# Side-chain substitutions in a minibinder against ribonuclease VapC

The target, ribonuclease VapC from Streptosporangiaceae: MIVIDAGALVKVLVEKGPSADAVRKRLVGESLTAPAHIDVEVLSVLRGLVLSGKLAADQAEAGLGLLEIMPLQRVPLPVYLRRGWQLRGNYSAYDALYLAVAETLSCPLVTSDARISRGNGARCEIEVFA

The starting binder, a 75-residue miniprotein: MSDKKQSKAIKKAIKGLPSAKEIEEALKKIAEIDDEDNKYIRILKKFKKERKKGRSANDLFLFLVEELLKEEEKQ

Co-folded model of the target and the binder:
């Protein structure tokens, strides 16, 4: 079981190259979970990549179609807000919810953001794929 | 509520993830639009073979993504 964040999920869905290949390989044999705000974050990341010319619009649309059929367990946010609040000194609210889910499920967080591994107070393993 | 009780409640609330069969059915609908040179027909044939091996829905999904990306490079 793995908790995956939006940055790593975008790599899985639309990116080519060694970093994206490594994330997809890491996920083999796993069940995937995320806090429910992941869908809005993926939408936001894809929008930014298209508007900046880094991804074609039809590639982003294909990625969203894949997200709709992805076996990804989305968990409701309210049960994690208290733990997210406890983490507020070291993490953004968005990142804190990924950490709270990973802690509760006793599984690692897979992320593309090295900055989350530099914070303090998380009680889960953090695996960075840059 | 303790972290263990919270985890158990959340796991019990987890519902219907896409099955391997549901992913295959989505591919079939897409493939029905095109002829035999359609990349989706080629991917569907490979997907059916991999599903018969008893792979999880997660692993079949990752296989699907890799095959779609390979087809994109051929264009």
């Amino acid at each position: 079981m793995i908790v995956i964040d939006a940055g790593a999920l975008v790599k899985v869905l639309v990116e080519k190259g060694p970093s994206a290949d490594a994330v997809r390989k890491r996920l083999v044999g796993e069940s995937l979970t995320a806090p429910a705000h992941i869908d809005v974050e993926v939408l936001s990341v894809l929008r930014g990549l298209v508007l900046s010319g880094k991804l074609a619009a039809d590639q982003a649309e294909a990625g969203l179609g894949l997200l709709e059929i992805m076996p990804l367990q989305r968990v409701p946010l309210p049960v994690y807000l208290r733990r997210g609040w406890q983490l507020r000194g070291n993490y953004s609210a968005y990142d804190a919810l990924y950490l709270a889910v990973a802690e509760t499920l006793s599984c690692p967080l897979v992320t593309s953001d090295a900055r989350i591994s530099r914070g303090n107070g998380a009680r889960c393993e953090i695996e960075v794929f840059a | 509520m303790s972290d263990k009780k919270q985890s158990k409640a959340i796991k019990k609330a987890i519902k219907g993830l896409p099955s391997a069969k549901e992913i295959e059915e989505a591919l079939k609908k897409i493939a029905e639009i095109d002829d035999e040179d359609n990349k989706y027909i080629r991917i569907l044939k490979k997907f059916k073979k991999e599903r018969k091996k008893g792979r999880s829905a997660n692993d079949l999904f990752l296989f699907l993504v890799e095959e779609l990306l390979k087809e994109e490079e051929k264009q």

The site combines nonpolar target side chains (Leu13, Leu27, Val28, Leu66, Ile69, Met70, Pro71) with exposed backbone and the polar Lys16, Arg24 and Gln73. The binder meets it mainly through helix 4, with further contacts from the end of helix 1 and the following loop.

All structures here are computed, and each substitution's effect is inferred from them, not measured. Every design alters the parent sequence, the best binder so far, and is compared with it.

## Pro18→Ala + Val65→Thr

The binder's Pro18 rests on target Ile69, Met70 and Pro71, and its Val65 on target Leu13 and Leu66. This design is predicted to bind about as well as the parent sequence, which stays. Ala18 reaches only target Pro71. Thr65 keeps target Leu66 and hydrogen-bonds to target Arg24, which the binder's Glu66 now also contacts. Polar gains may offset the lost packing.

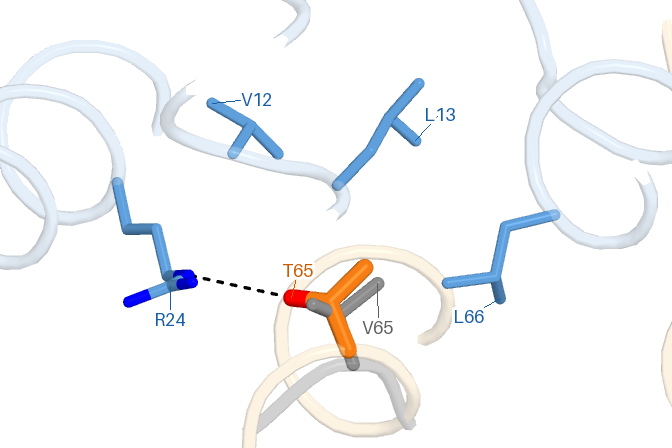
Val65→Thr near target Leu13, Arg24 and Leu66, with the old side chain gray, the new one orange and target residues blue. Only one of the repeated predictions is pictured each time, with dashes for its possible hydrogen bonds; only those that persist from model to model count as bonds in the text.

## Ile14→Leu + Ile23→Glu

Ile14, in binder helix 1, lies against target Gln73, while Ile23, in helix 2, grazes target Ile69 and Pro71. The prediction classes the pair as strongly affinity-reducing, and no reliable binding geometry emerges. A carboxylate may be poorly accommodated beside nonpolar residues, although either substitution could be responsible.

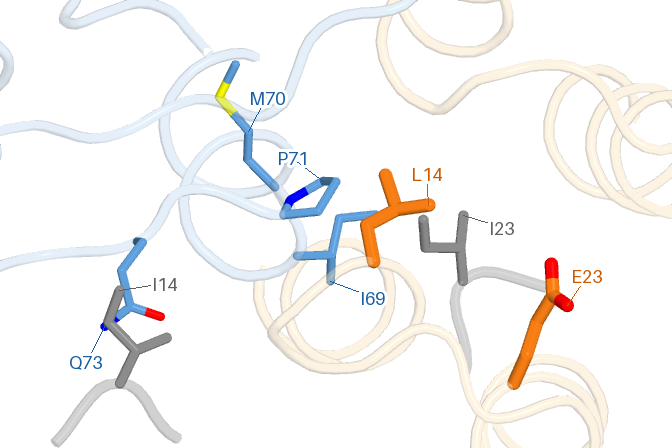
Ile14→Leu + Ile23→Glu laid onto the parent pose, near target Ile69, Pro71 and Gln73.

## Phe61→Tyr

From binder helix 4, Phe61 nestles among target Leu13, Leu66, Ile69, Met70 and Pro71. Tyrosine makes predicted binding weaker and leaves the pose uncertain. Its only addition is a hydroxyl, which probably lacks room or a hydrogen-bond partner in this hydrophobic patch.

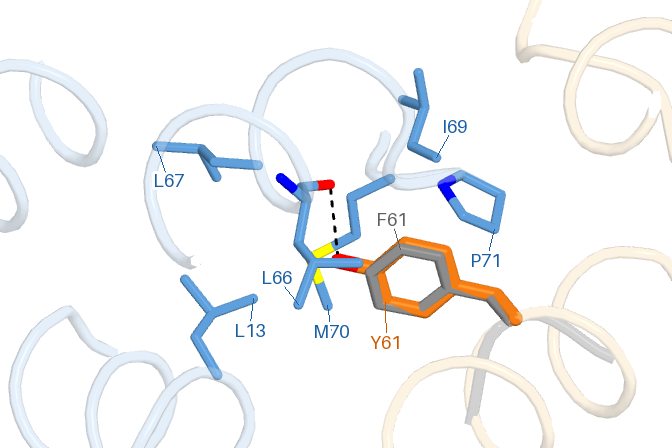
Phe61→Tyr among target Leu13, Leu66, Ile69, Met70 and Pro71.

## Asn58→Tyr + Phe61→Leu

The binder's Asn58 hydrogen-bonds to the backbone of target Leu27 and Glu30, and its Phe61 covers the hydrophobic patch. Compared with the parent sequence, this design produces much looser modelled binding, with no dependable placement. Tyrosine is unlikely to reproduce the amide's bonds, and leucine offers less surface than the ring, but their effects cannot be separated.

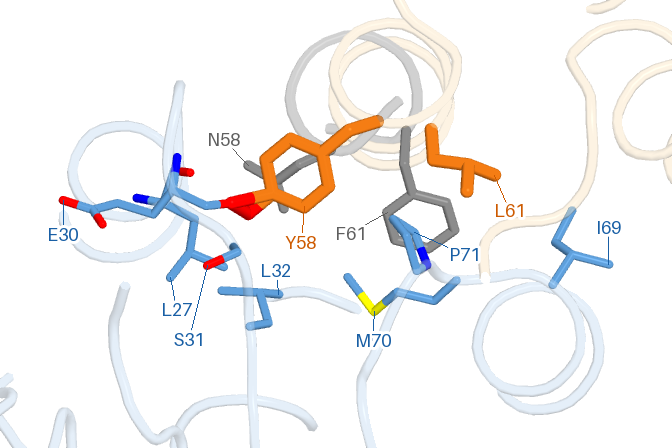
Asn58→Tyr + Phe61→Leu near target Leu27, Glu30, Ile69 and Pro71.

## Lys15→Phe + Phe61→Val

Lys15, in a binder loop, has no lasting target contact, whereas Phe61 sits amid the interface. The computed consequence for complex formation is a large loss, and the pose is unresolved. Valine is probably too short to span the patch, though Phe15 may also contribute.

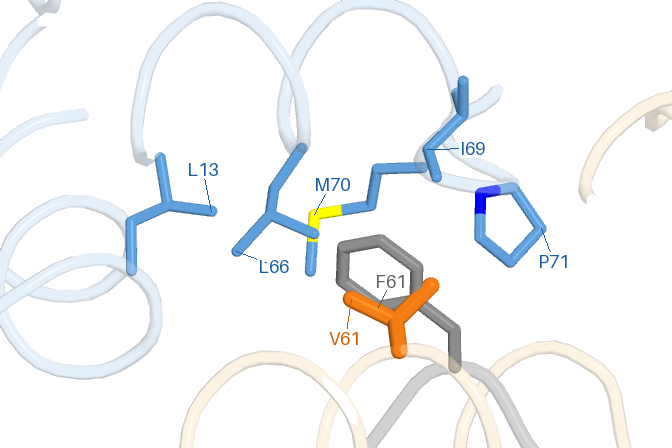
Phe61→Val near target Leu13, Leu66, Ile69 and Pro71.

## Leu69→Ser

Leu69, late in binder helix 4, leans on target Lys16. The serine design is predicted to be on par with the parent sequence and is not kept. Ser69 only brushes that lysine, while the binder's Val65 picks up target Arg24. A large nonpolar side chain appears unnecessary here.

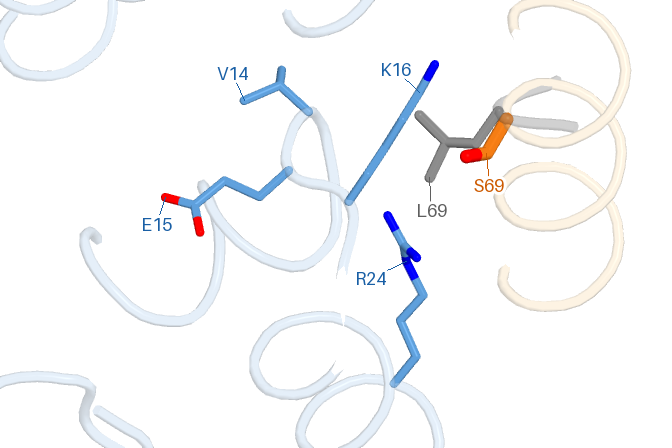
Leu69→Ser near target Val14, Lys16 and Arg24.

## Leu69→Asp + Glu73→Tyr

The binder's Leu69 and Glu73 both touch target Lys16. Their replacement is affinity-neutral in the prediction, so the parent sequence stands. Asp69 forms salt bridges with target Lys16 and Arg24, and Tyr73 lies against the lysine. Exposed ion pairs often yield little because water competes for the charges, which may apply here.

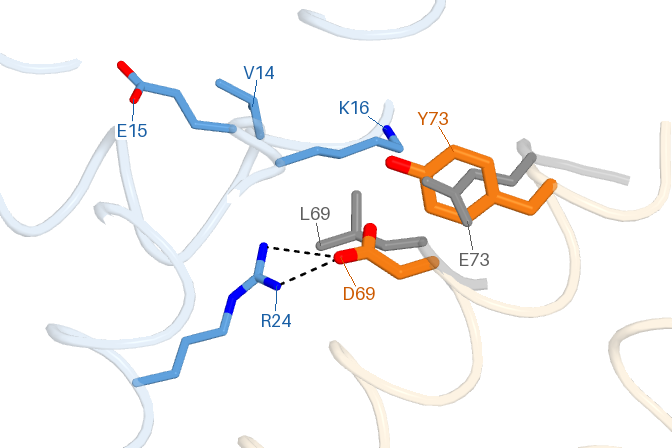
Leu69→Asp + Glu73→Tyr near target Lys16 and Arg24.

## Ala57→Lys + Leu68→Phe

In binder helix 4, Ala57 contacts target Pro71 and Leu68 contacts target Leu66. These substitutions make modelled binding weaker, and the binder cannot be placed with confidence. Both add bulk at existing contacts, so crowding at either position is plausible.

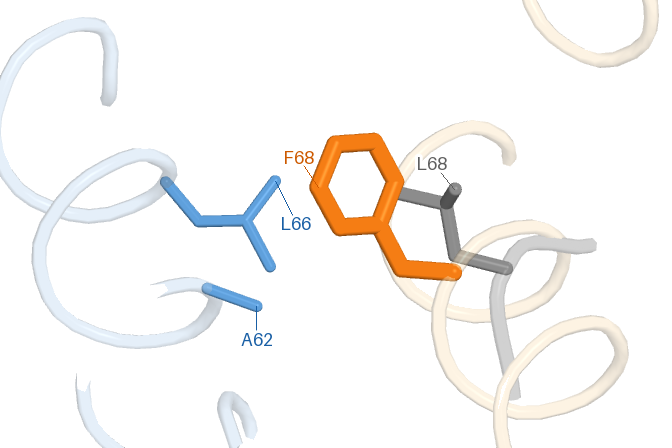
Leu68→Phe near target Ala62 and Leu66.

## Ile23→His

The binder's Ile23 makes only glancing contact with target Ile69 and Pro71. Relative to the parent sequence, histidine produces far looser predicted binding and no trustworthy pose. So light a contact hardly explains this. Isoleucine may support the binder's own fold, a role that neither histidine nor the earlier glutamate would easily fill.

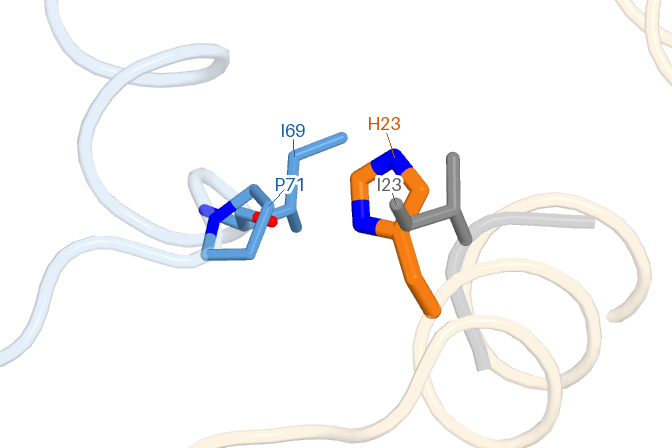
Ile23→His laid onto the parent pose, near target Ile69 and Pro71.

## Phe61→Glu + Glu66→Met

The binder's Phe61 occupies the hydrophobic patch, and its Glu66 just reaches target Arg24. The predicted result is a large loss in complex formation, without a well-defined pose. Burying a charge among nonpolar groups is the likelier cause, although Met66 is not tested alone.

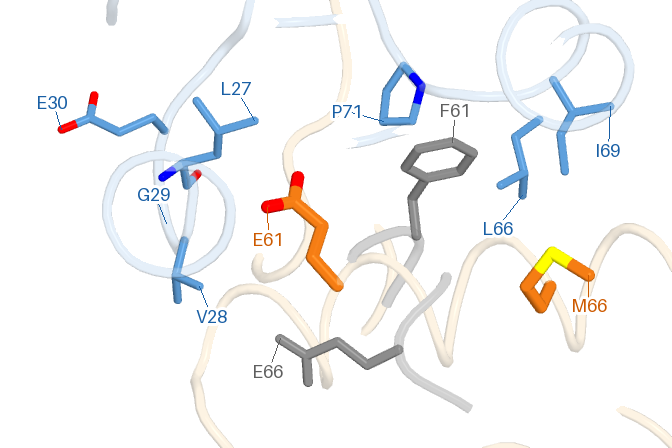
Phe61→Glu + Glu66→Met near target Leu27, Val28, Leu66, Ile69 and Pro71.

## Ile14→Asn

The binder's Ile14 sits against target Gln73 at the end of helix 1. With asparagine, the binder is predicted to bind far more tightly, and this design becomes the parent sequence. Asn14 itself scarcely meets the glutamine, but the backbone of the binder's Ala13 now hydrogen-bonds to it. A small polar residue may let the helix end settle more favorably, though the contacts alone hardly explain so large an effect.

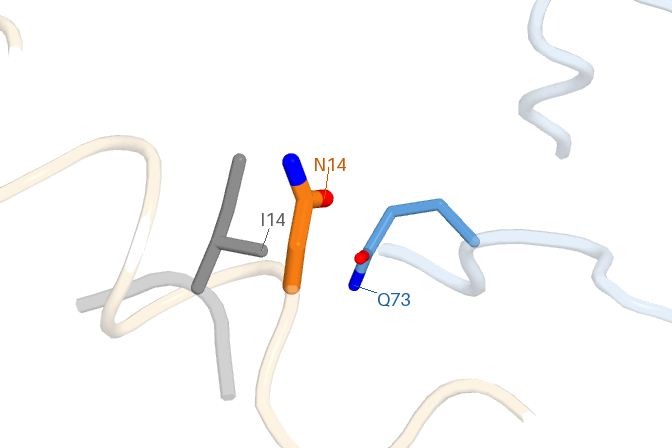
Ile14→Asn near target Gln73, with the old binder laid onto the new pose.

## Pro18→Asp + Glu66→Tyr

The binder's Pro18 lies over target Ile69, Met70 and Pro71, and its Glu66 skims target Arg24. The pair is computed to be affinity-reducing. Neither new residue holds a target contact. The binder also loses the Ala13 bond to target Gln73, the Leu17 contact with target Leu72 and the Val65 contact with target Leu13. Aspartate may unsettle the loop, but Tyr66 could share responsibility.

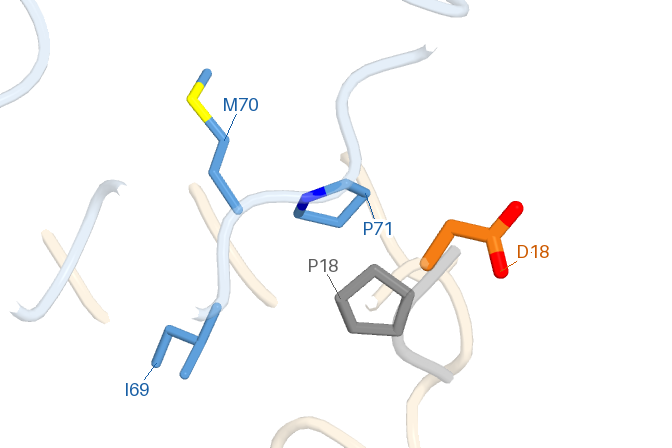
Pro18→Asp near target Ile69, Met70 and Pro71.

## Lys39→Ala + Leu68→Val

Lys39, in binder helix 3, does not engage the target, while Leu68 touches target Leu66. The substitutions leave predicted binding about the same and are not kept. Val68 preserves the contact, so a shorter side chain seems sufficient. The binder's Leu69 gains target Val14, and its Ala13 loses the bond to target Gln73.

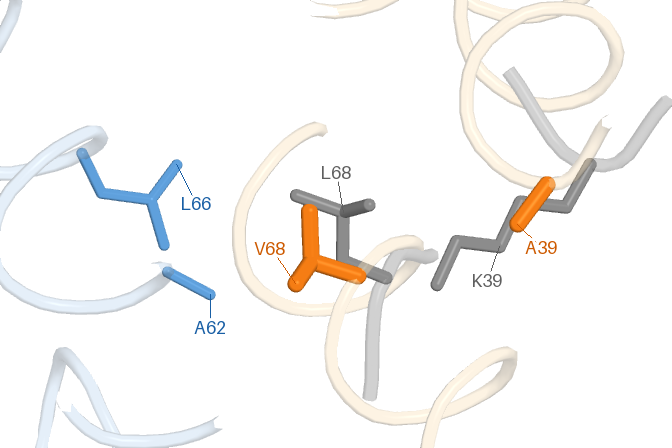
Lys39→Ala + Leu68→Val, with target Ala62 and Leu66.

## Ala13→Leu + Pro18→Asp

The binder's Ala13 bonds through its backbone to target Gln73, and its Pro18 covers target Ile69, Met70 and Pro71. This design produces looser modelled binding than the parent sequence. Neither replacement stays in contact. The binder's Ile23 gains target Ile69, but its Leu17, Asp59 and Val65 lose target Leu72, Val28 and Leu13, respectively. Both Asp18 designs lose similar contacts, which suggests that charge suits this position poorly, though neither isolates it.

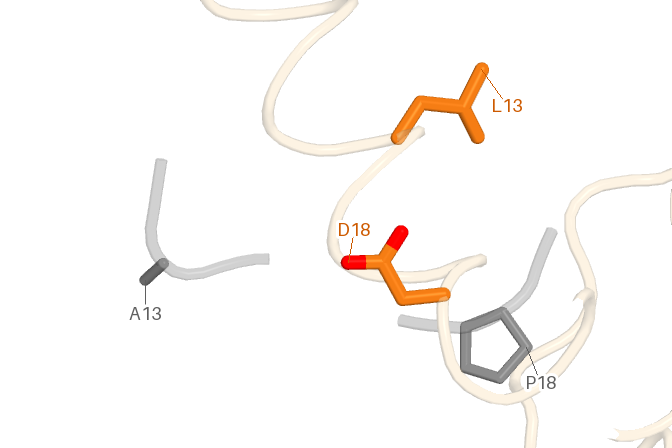
Ala13→Leu + Pro18→Asp, with the old binder laid onto the new pose and no target residue close enough to draw.

## Ala13→Gln + Ile33→Ser

The binder's Ala13 supplies the backbone bond to target Gln73, while Ile33, in helix 2, has no persistent target contact. The predicted consequence for complex formation is a gain, and both substitutions enter the parent sequence. Neither new residue steadily touches the target, so the Ala13 bond appears dispensable. The contacts do not explain the improvement.

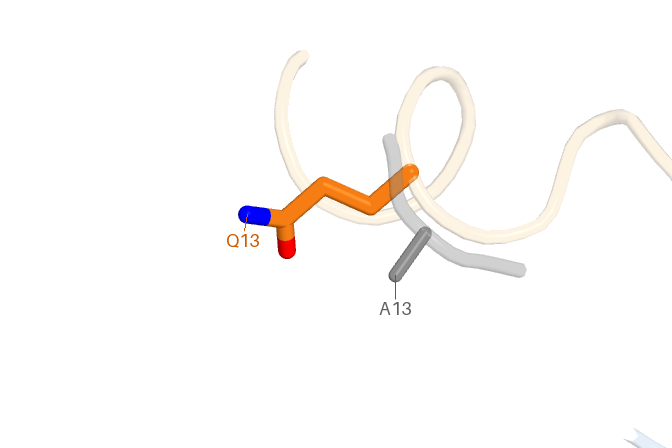
Ala13→Gln, with no target residue close enough to draw.

## Ile41→Glu + Leu68→Val

Ile41, in binder helix 3, holds no target contact, and Leu68 meets target Leu66. The design is expected to bind more tightly than the parent sequence and replaces it. Glu41 remains off the interface, Val68 only grazes target Leu66, and the binder's Leu69 gains target Val14. Val68 brought no predicted gain alongside Ala39, which hints at an indirect role for Glu41, but the parent sequences differ and neither substitution is isolated.

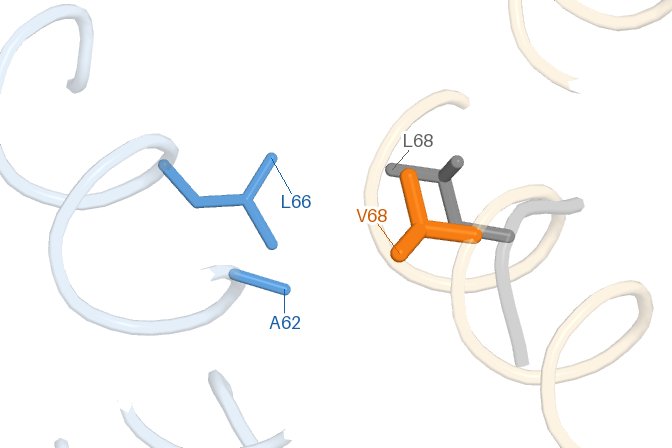
Leu68→Val near target Ala62 and Leu66.

## Gln6→Glu + Lys11→Glu

Gln6 and Lys11, in binder helix 1, make no sustained contact with the target. The pair is predicted to be affinity-neutral, and the parent sequence is retained. Neither glutamate engages the target, so the added negative charge is probably too remote to matter.

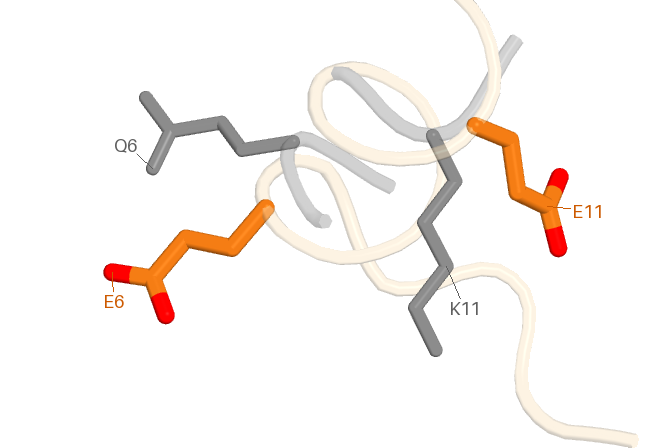
Gln6→Glu + Lys11→Glu, with no target residue close enough to draw.

## The resulting binder

The best design overall: MSDKKQSKAIKKQNKGLPSAKEIEEALKKIAESDDEDNKYERILKKFKKERKKGRSANDLFLFLVEEVLKEEEKQ

It carries Ala13→Gln + Ile14→Asn + Ile33→Ser + Ile41→Glu + Leu68→Val. Its interface is modelled with confidence, and its predicted binding is far stronger than that of the starting binder.

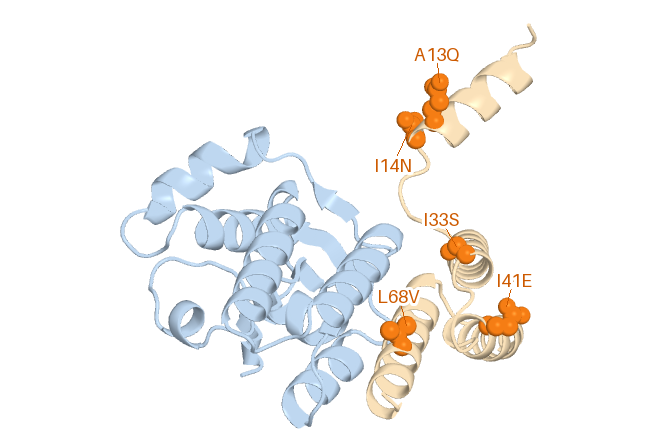
The final complex, with the target pale blue, the binder pale orange and the side chains that differ from the start as orange spheres.

## What the predictions favor

The predictions favor a nonpolar core centered on the binder's Phe61, covering target Leu13, Leu66, Ile69, Met70 and Pro71. Around it, the binder's Ala57, Leu62, Leu64 and Val65 extend the packing, while its Asn58 and Asp59 offer short polar side chains to the target backbone at Leu27, Gly29 and Glu30. The binder's Leu17 and Pro18 cover the target from Met70 to Gln73, and its Ala26 meets target Ile69.

Elsewhere, the models prefer asparagine to isoleucine at binder position 14. They accept valine at 68 and nonpolar, polar or acidic residues at 69, where salt bridges bring no evident benefit. The retained polar residues at 13, 33 and 41 all lack steady target contacts.

The clearest changes to avoid are tyrosine at binder position 61 and histidine at 23. Paired substitutions also caution against small or charged residues at 61, charge at 18 or 23, and added bulk at 57, 58 or 68.